User: A loop glutamine on my target, a CENP-V/GFA domain-containing protein from leotiomyceta, meets three aromatic residues of an antibody Fv in the starting model.

The target is: MVLNGSCMCGKVKYQADADPAVKAMCHCQNCQKFSGSAFTTNFILPRSAFKLLSEKLGILGAPKHGEYTADSWFTYRAYFCGDCGSSLYGEPDSMPQMMSIKAGTLNNGAAQLTEGKIDAEAFVKRRVAYLKPIDGATQVEGMIQL

The starting Fv is: VH: QVQLQESGPGLVKPSETLSLTCTVSGFTMKIFFDHWVRQAPGKGLEWLGVIFSSGLTVYNTPFTSRLTISVDTSKNQFSLKLSSVTAADTAVYYCARTGLTLRDHWGQGTLVTVSS VL: EIVLTQSPDFQSVTPKEKVTITCRASQSVSKFLHWYQQKPDQSPKLLIKHASTLLSGIPSRFSGSGSGTDFTLTINSLEAEDAATYYCQQSYDFPYTFGQGTKLEIK

A model of the two together, with the target as the first chain:
Amino acid sequence: MVLNGSCMCGKVKYQADADPAVKAMCHCQNCQKFSGSAFTTNFILPRSAFKLLSEKLGILGAPKHGEYTADSWFTYRAYFCGDCGSSLYGEPDSMPQMMSIKAGTLNNGAAQLTEGKIDAEAFVKRRVAYLKPIDGATQVEGMIQL
Amino acid sequence: QVQLQESGPGLVKPSETLSLTCTVSGFTMKIFFDHWVRQAPGKGLEWLGVIFSSGLTVYNTPFTSRLTISVDTSKNQFSLKLSSVTAADTAVYYCARTGLTLRDHWGQGTLVTVSS
Amino acid sequence: EIVLTQSPDFQSVTPKEKVTITCRASQSVSKFLHWYQQKPDQSPKLLIKHASTLLSGIPSRFSGSGSGTDFTLTINSLEAEDAATYYCQQSYDFPYTFGQGTKLEIK
């Protein structure tokens, strides 16, 4: 299955040639700040399946990234569009063989999120009080690691 | 306590398909990553591939055309099929399960001999 | 693929001595290098994860260090039961790979 995604303005585009291995919500503070929301929703899949399409053409619109170190010793690279600000994907050093796609940036994101079964929730002690645990999802105290 | 047990034929003829099943007990998490690793006699460990609880597979490059890993979550089992075997595929085959925690779990291993 | 090269291949060691085993990766694996112990006719046993995190139930005489390409497993005071083959393994990228192994014997 091929997943296609883009930023809001369309300048950054990506493709993933795999189904997600794990679909996860992350409630950590960095994800709250990165998304400007209560959590991120992540489709985690092998790096070898991920391809950034906008770089092939050598045109403006390559994503920018920020780097931060979680409370543990792992670094996270968060990628976003420098023109429209869309939070697109991340490179989690806790799972260096994997990419973390922000599910809301998928072109069929509503269908993927509507049918989406969340496999896990990370940093569940930080879940905001107006949210309930997702039924059937594994509740993880900290970061998801491989 | 988590336990893994390999099962399957100990002898396989050349050109046929090697088929093994790993049965898992005592593991209750829904997210897991199931590996097959083999060790030829007197040799080191060789990673064959992984299947995620989602059904996604990643195979080691030499095996992509011959290897199939599958999982049956209702039976808490996962399996290996390696087609077109030769004497070079003689090894002890281990199944292993990892999850979202640091600890891994290994089967005891089963010797499969490829011989005419 | 990431190649892991261990040193030495074999070492005969006196009890109570310090033993050092090294693992060198062909490219950076960050901290995603793990150490296994394998005794004859047994499955591998995970000792150390993420270069330096000792698993519960593993004796404190075992320690690991390193990051990037160069890693070390140390046994501070070798005991007879530590005679085994030791493997490093990386999980930084697929395919996962193992070092060739280091066999320790007791003099």

How should I read the comparisons?

Model: All structures and binding effects here are predicted by computation, not measured. Each mutant is built on and compared with the reference, the best design so far. Numbering is sequential along each chain, and antibody residues are marked heavy-chain or light-chain.

User: What do light-chain S91R, Y92F and F94Y do?

Model: This mutant underperforms badly in silico. In the reference, these CDR-L3 positions lie against target P96 and Q97, that loop glutamine. The mutant has no reliable pose, so the cause is uncertain, though arginine may be too large to replace serine here.

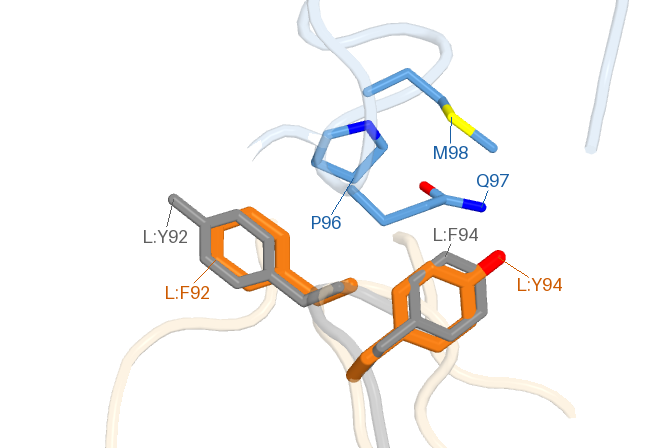
Light-chain Y92F and F94Y are shown near target P96, Q97 and M98, with old side chains gray, new ones orange and target residues blue. The close-ups each come from a single predicted structure, whose polar contacts are dashed; the text counts only contacts that most of the models share.

User: And heavy-chain G99D with light-chain Y96F?

Model: It performs about level with the reference in silico and is not kept. Removing the tyrosine hydroxyl costs a hydrogen bond to target Q97, while the aspartate only grazes target Q145, as glycine does. New contacts may compensate, including a backbone hydrogen bond between heavy-chain L100 and target Q145.

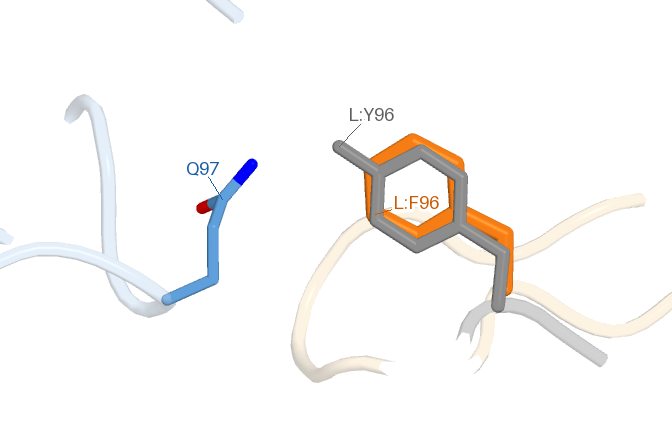
Light-chain Y96F is shown beside target Q97.

User: How about light-chain H50L and Y92N?

Model: The result is roughly a tie in silico, so the reference stays. Leucine in CDR-L2 loses the histidine's contact with target W73, while heavy-chain L102 gains one with target L146. Asparagine still rests on target P96 and keeps the hydrogen bond to Q97, which joins backbones and needs no ring.

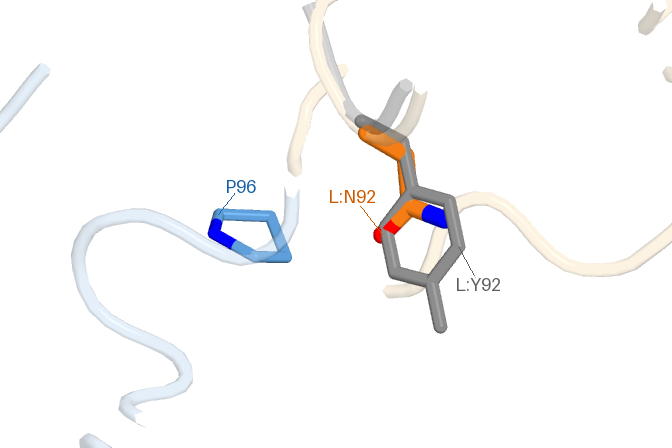
Light-chain Y92N is shown beside target P96.

User: What about heavy-chain S54M with light-chain Y92W?

Model: That pair underperforms by a wide margin in silico. Both mutations add bulk where the reference already touches the target, at A21 and P96 respectively. Crowding is plausible, but there is no dependable model of the complex to confirm it.

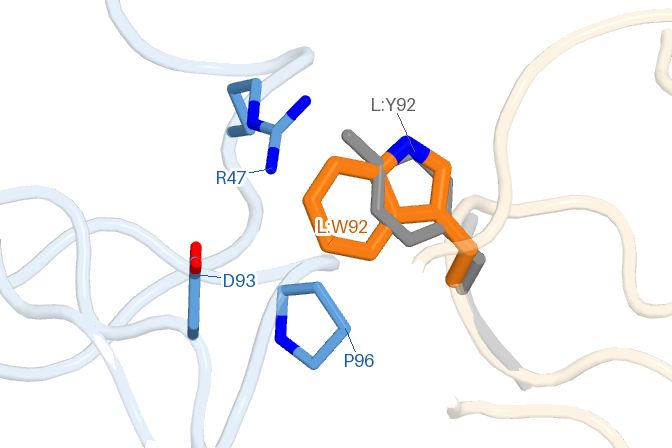
Light-chain Y92W appears with target R47, D93 and P96.

User: What happens with heavy-chain S54F and L100Y?

Model: In silico, the mutant greatly underperforms. Rings replace a CDR-H2 serine lying against target A21 and a CDR-H3 leucine skimming T138, V140, I144 and Q145. Either might lack room, but their placement is too uncertain to tell.

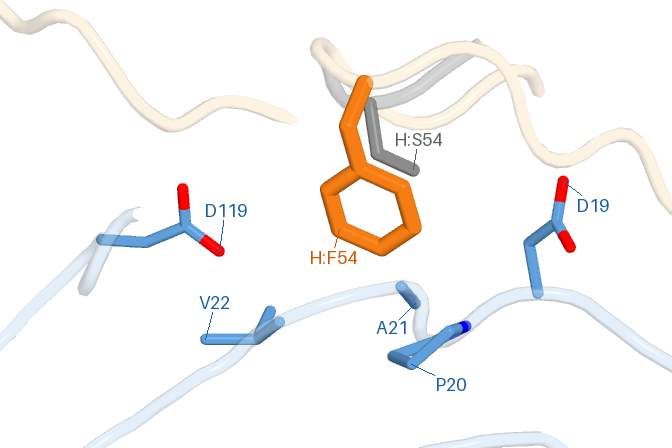
Heavy-chain S54F, laid onto the reference pose, appears near target P20, A21 and D119.

User: And light-chain S91N with F94W?

Model: It underperforms in silico. Asparagine hydrogen-bonds to the backbone of target L146, which serine only brushes. Tryptophan extends the phenylalanine's packing from target Q97 to P46 and M98, and bonds to the Q97 backbone. These added contacts do not explain the decline.

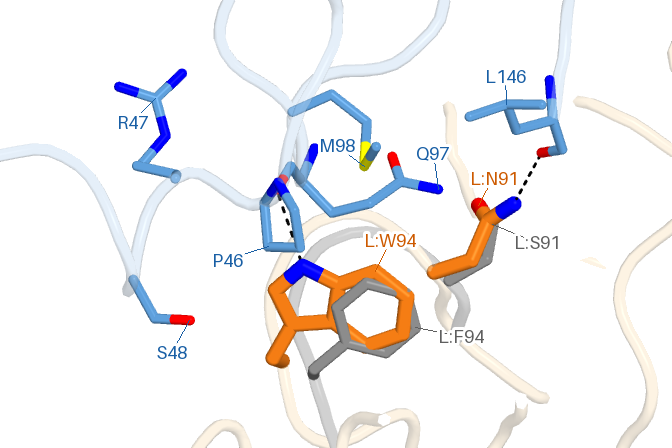
Light-chain F94W and S91N are drawn with target P46, Q97, M98 and L146.

User: How does heavy-chain I31W fare with light-chain Y92I and Y96Q?

Model: Together they underperform severely in silico, leaving no trustworthy pose. The original CDR-H1 isoleucine fits against target V22, D119 and A120, where tryptophan may be too big. The tyrosines at target P96 and Q97 also disappear, so the blame cannot be assigned.

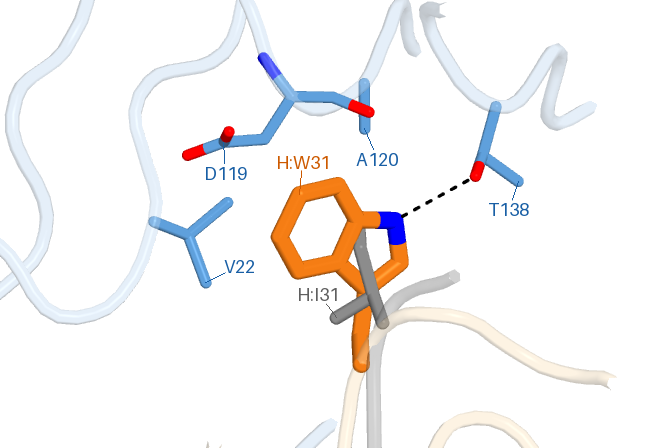
Heavy-chain I31W is drawn with target V22, D119, A120 and T138.

User: What of heavy-chain K30Q and S54I with light-chain S91K?

Model: This mutant underperforms heavily in silico and cannot be placed with confidence. The original lysine only skims target G136 and T138. Enlarging the serines, one against target A21 and one near P96 and Q97, seems a likelier cause.

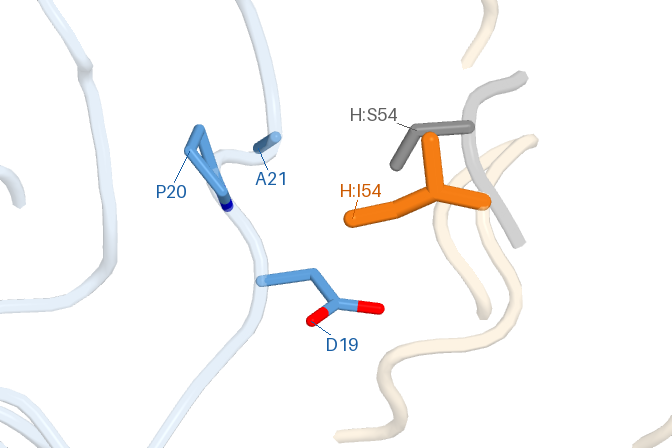
Heavy-chain S54I is shown near target D19, P20 and A21.

User: And heavy-chain F52A with light-chain H50Y?

Model: It far underperforms the reference in silico. Alanine removes a ring covering target A21 and M98, probably sacrificing hydrophobic packing, while tyrosine enlarges the residue at target W73. No reliable pose emerges, and the two effects cannot be separated.

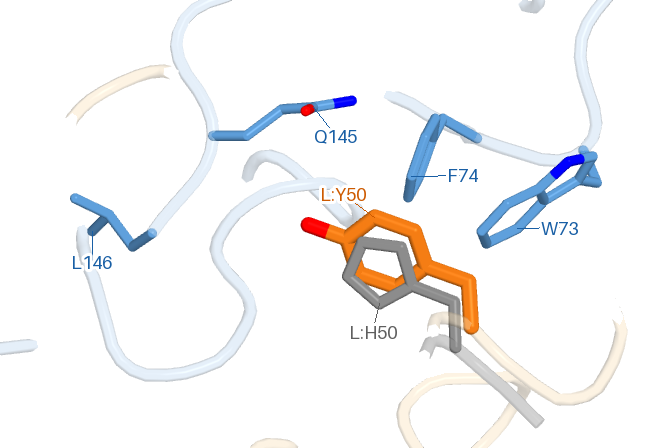
Light-chain H50Y appears with target W73, F74, Q145 and L146.

User: What do heavy-chain I31V and light-chain F32I do?

Model: They outperform in silico, and this mutant becomes the reference. Valine keeps target D119 but no longer packs against V22 or A120. Isoleucine in CDR-L1 keeps target F74, S94 and P96 and gives up D93. Heavy-chain L100 now packs against target T138, and heavy-chain L102 against Q145, so the smaller side chains may let CDR-H3 settle closer. One possible cost is that heavy-chain K30 approaches the similarly charged target K117.

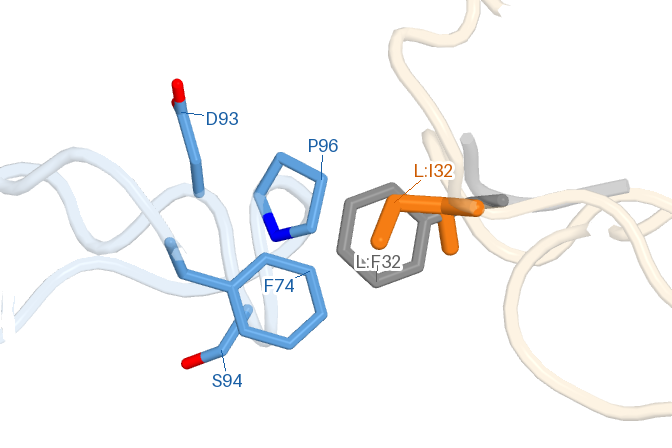
Light-chain F32I is shown with target F74, D93, S94 and P96.

User: How about heavy-chain L100N with light-chain Y92L?

Model: The pair underperforms sharply in silico, with no dependable pose. Polar asparagine probably suits target T138, V140 and I144 less well than the leucine it replaces, although the change at target P96 may contribute.

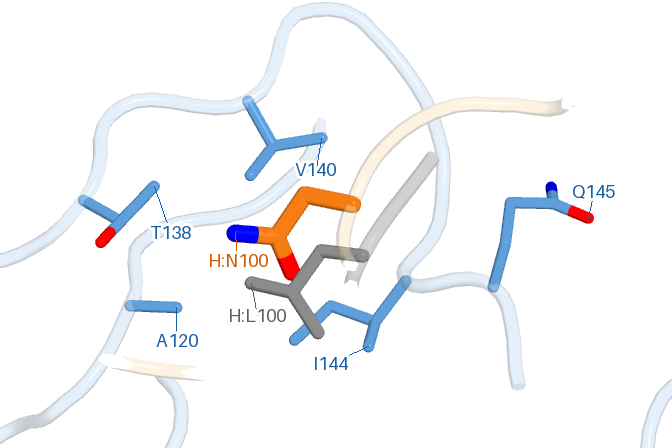
Heavy-chain L100N is drawn near target T138, V140, I144 and Q145.

User: And heavy-chain S54Q with light-chain K31I?

Model: This one underperforms in silico. Glutamine trades the serine's packing against target A21 for a hydrogen bond to D119. Isoleucine keeps target W73 and adds F74, and light-chain D93 gains a salt bridge to target R47. The close fit at target A21 may matter more than these additions.

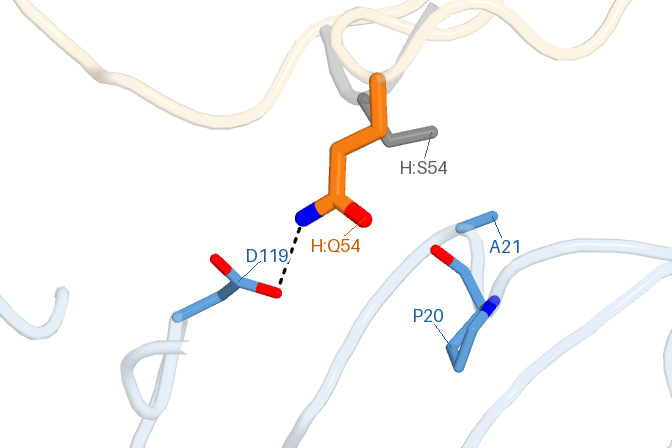
Heavy-chain S54Q appears beside target P20, A21 and D119.

User: What comes of heavy-chain M29L, V31K and L56V?

Model: In silico they underperform by a large margin. Lysine adds a salt bridge to target D119, but the new leucine loses the methionine's contact with target T138. The new valine keeps target P46 while exchanging A21 for D19. Lost nonpolar packing may outweigh the charge pair.

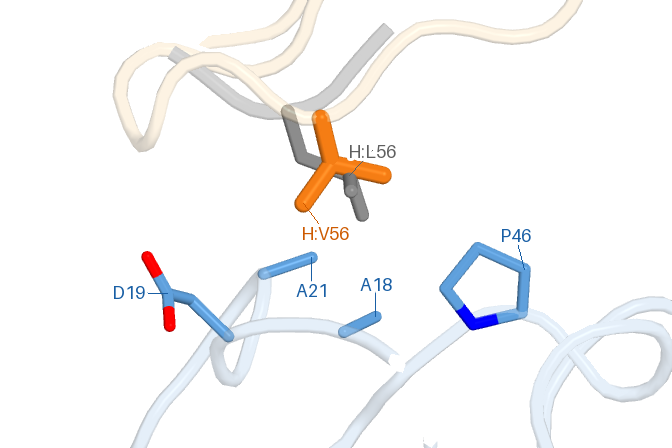
Heavy-chain L56V is shown with target A18, D19, A21 and P46.

User: What about heavy-chain F52V with light-chain D93T?

Model: The mutant strongly underperforms in silico, and its pose is unresolved. Since the aspartate hardly reaches target Q97, losing the ring over target A21 and M98 is the likelier cause, consistent with the mutant carrying heavy-chain F52A.

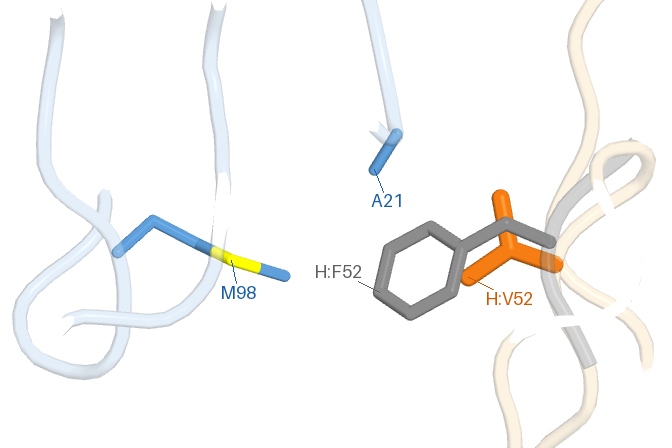
Heavy-chain F52V is drawn beside target A21 and M98.

User: And heavy-chain F33Q with light-chain S91T?

Model: It outperforms in silico, so both mutations join the reference. Glutamine gives up the phenylalanine's packing against target V22 and only brushes L146. Threonine grazes target Q97, without the backbone hydrogen bond that serine makes in the preceding reference. These losses do not explain the gain, but heavy-chain K30 is no longer close to target K117, which may relieve repulsion.

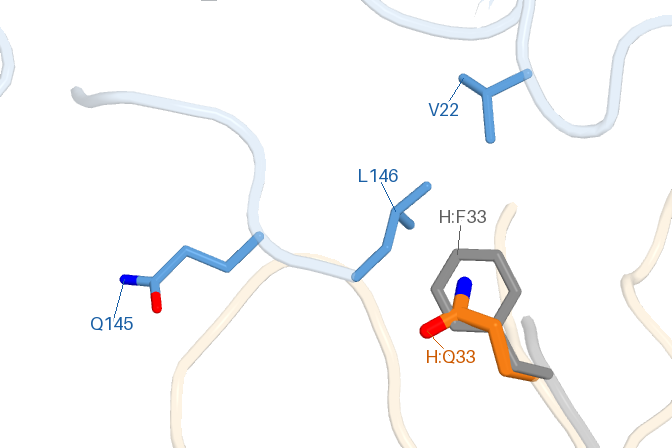
Heavy-chain F33Q appears with target V22, Q145 and L146.

User: How does heavy-chain F52Y fare with light-chain S30G and T53E?

Model: This combination outperforms in silico and becomes the reference. Tyrosine preserves the ring contact with target A21 and M98, while neither light-chain position steadily touches the target before or after. Elsewhere, heavy-chain L102 gains packing against target L146, and light-chain K49 hydrogen-bonds to target Q145. The benefit may be indirect, and no single mutation can take the credit.

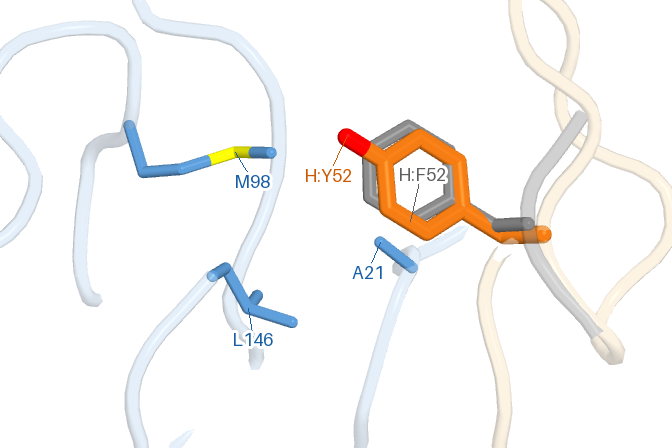
Heavy-chain F52Y is shown near target A21, M98 and L146.

User: Which design is best overall?

Model: The one carrying heavy-chain I31V, F33Q and F52Y with light-chain S30G, F32I, T53E and S91T. It far outperforms the start in silico, and its interface is confidently predicted.

Its sequence is: VH: QVQLQESGPGLVKPSETLSLTCTVSGFTMKVFQDHWVRQAPGKGLEWLGVIYSSGLTVYNTPFTSRLTISVDTSKNQFSLKLSSVTAADTAVYYCARTGLTLRDHWGQGTLVTVSS VL: EIVLTQSPDFQSVTPKEKVTITCRASQSVGKILHWYQQKPDQSPKLLIKHASELLSGIPSRFSGSGSGTDFTLTINSLEAEDAATYYCQQTYDFPYTFGQGTKLEIK

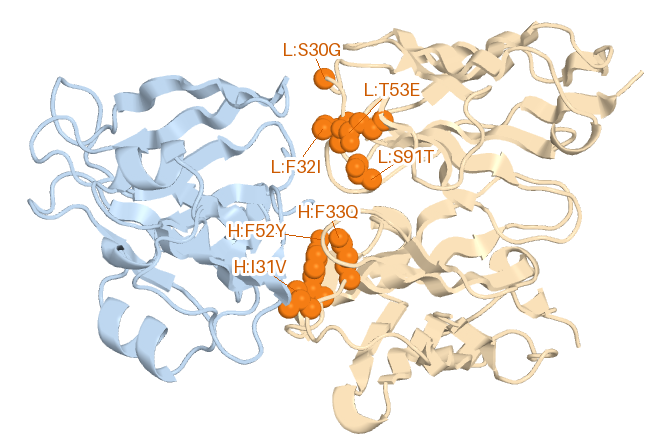
The whole final complex is shown with the target pale blue, the antibody pale orange and the mutated side chains as orange spheres.

User: What does this target want from a binder?

Model: The predictions favor an aromatic ring at heavy-chain 52 over target A21 and M98, with a small serine at heavy-chain 54 and leucine at heavy-chain 56. They also favor nonpolar side chains at heavy-chain 29, 100 and 102, along the target's stretch from T138 to L146. Compact hydrophobic residues suit heavy-chain 31, by target V22 and D119, and light-chain 32, by target F74 and P96.

Around target Q97, the favored design has packing from light-chain F94, a hydrogen bond from light-chain Y96 and a backbone hydrogen bond from light-chain Y92, although each tyrosine is replaced in one mutant without net loss.

The predictions argue against enlarging heavy-chain 54, removing the ring at heavy-chain 52, putting long or bulky residues at heavy-chain 31, or placing lysine or arginine at light-chain 91. Because every mutant combines mutations, these preferences are inferences. Overall, a close fit appears to do more for predicted binding than an extra hydrogen bond or salt bridge.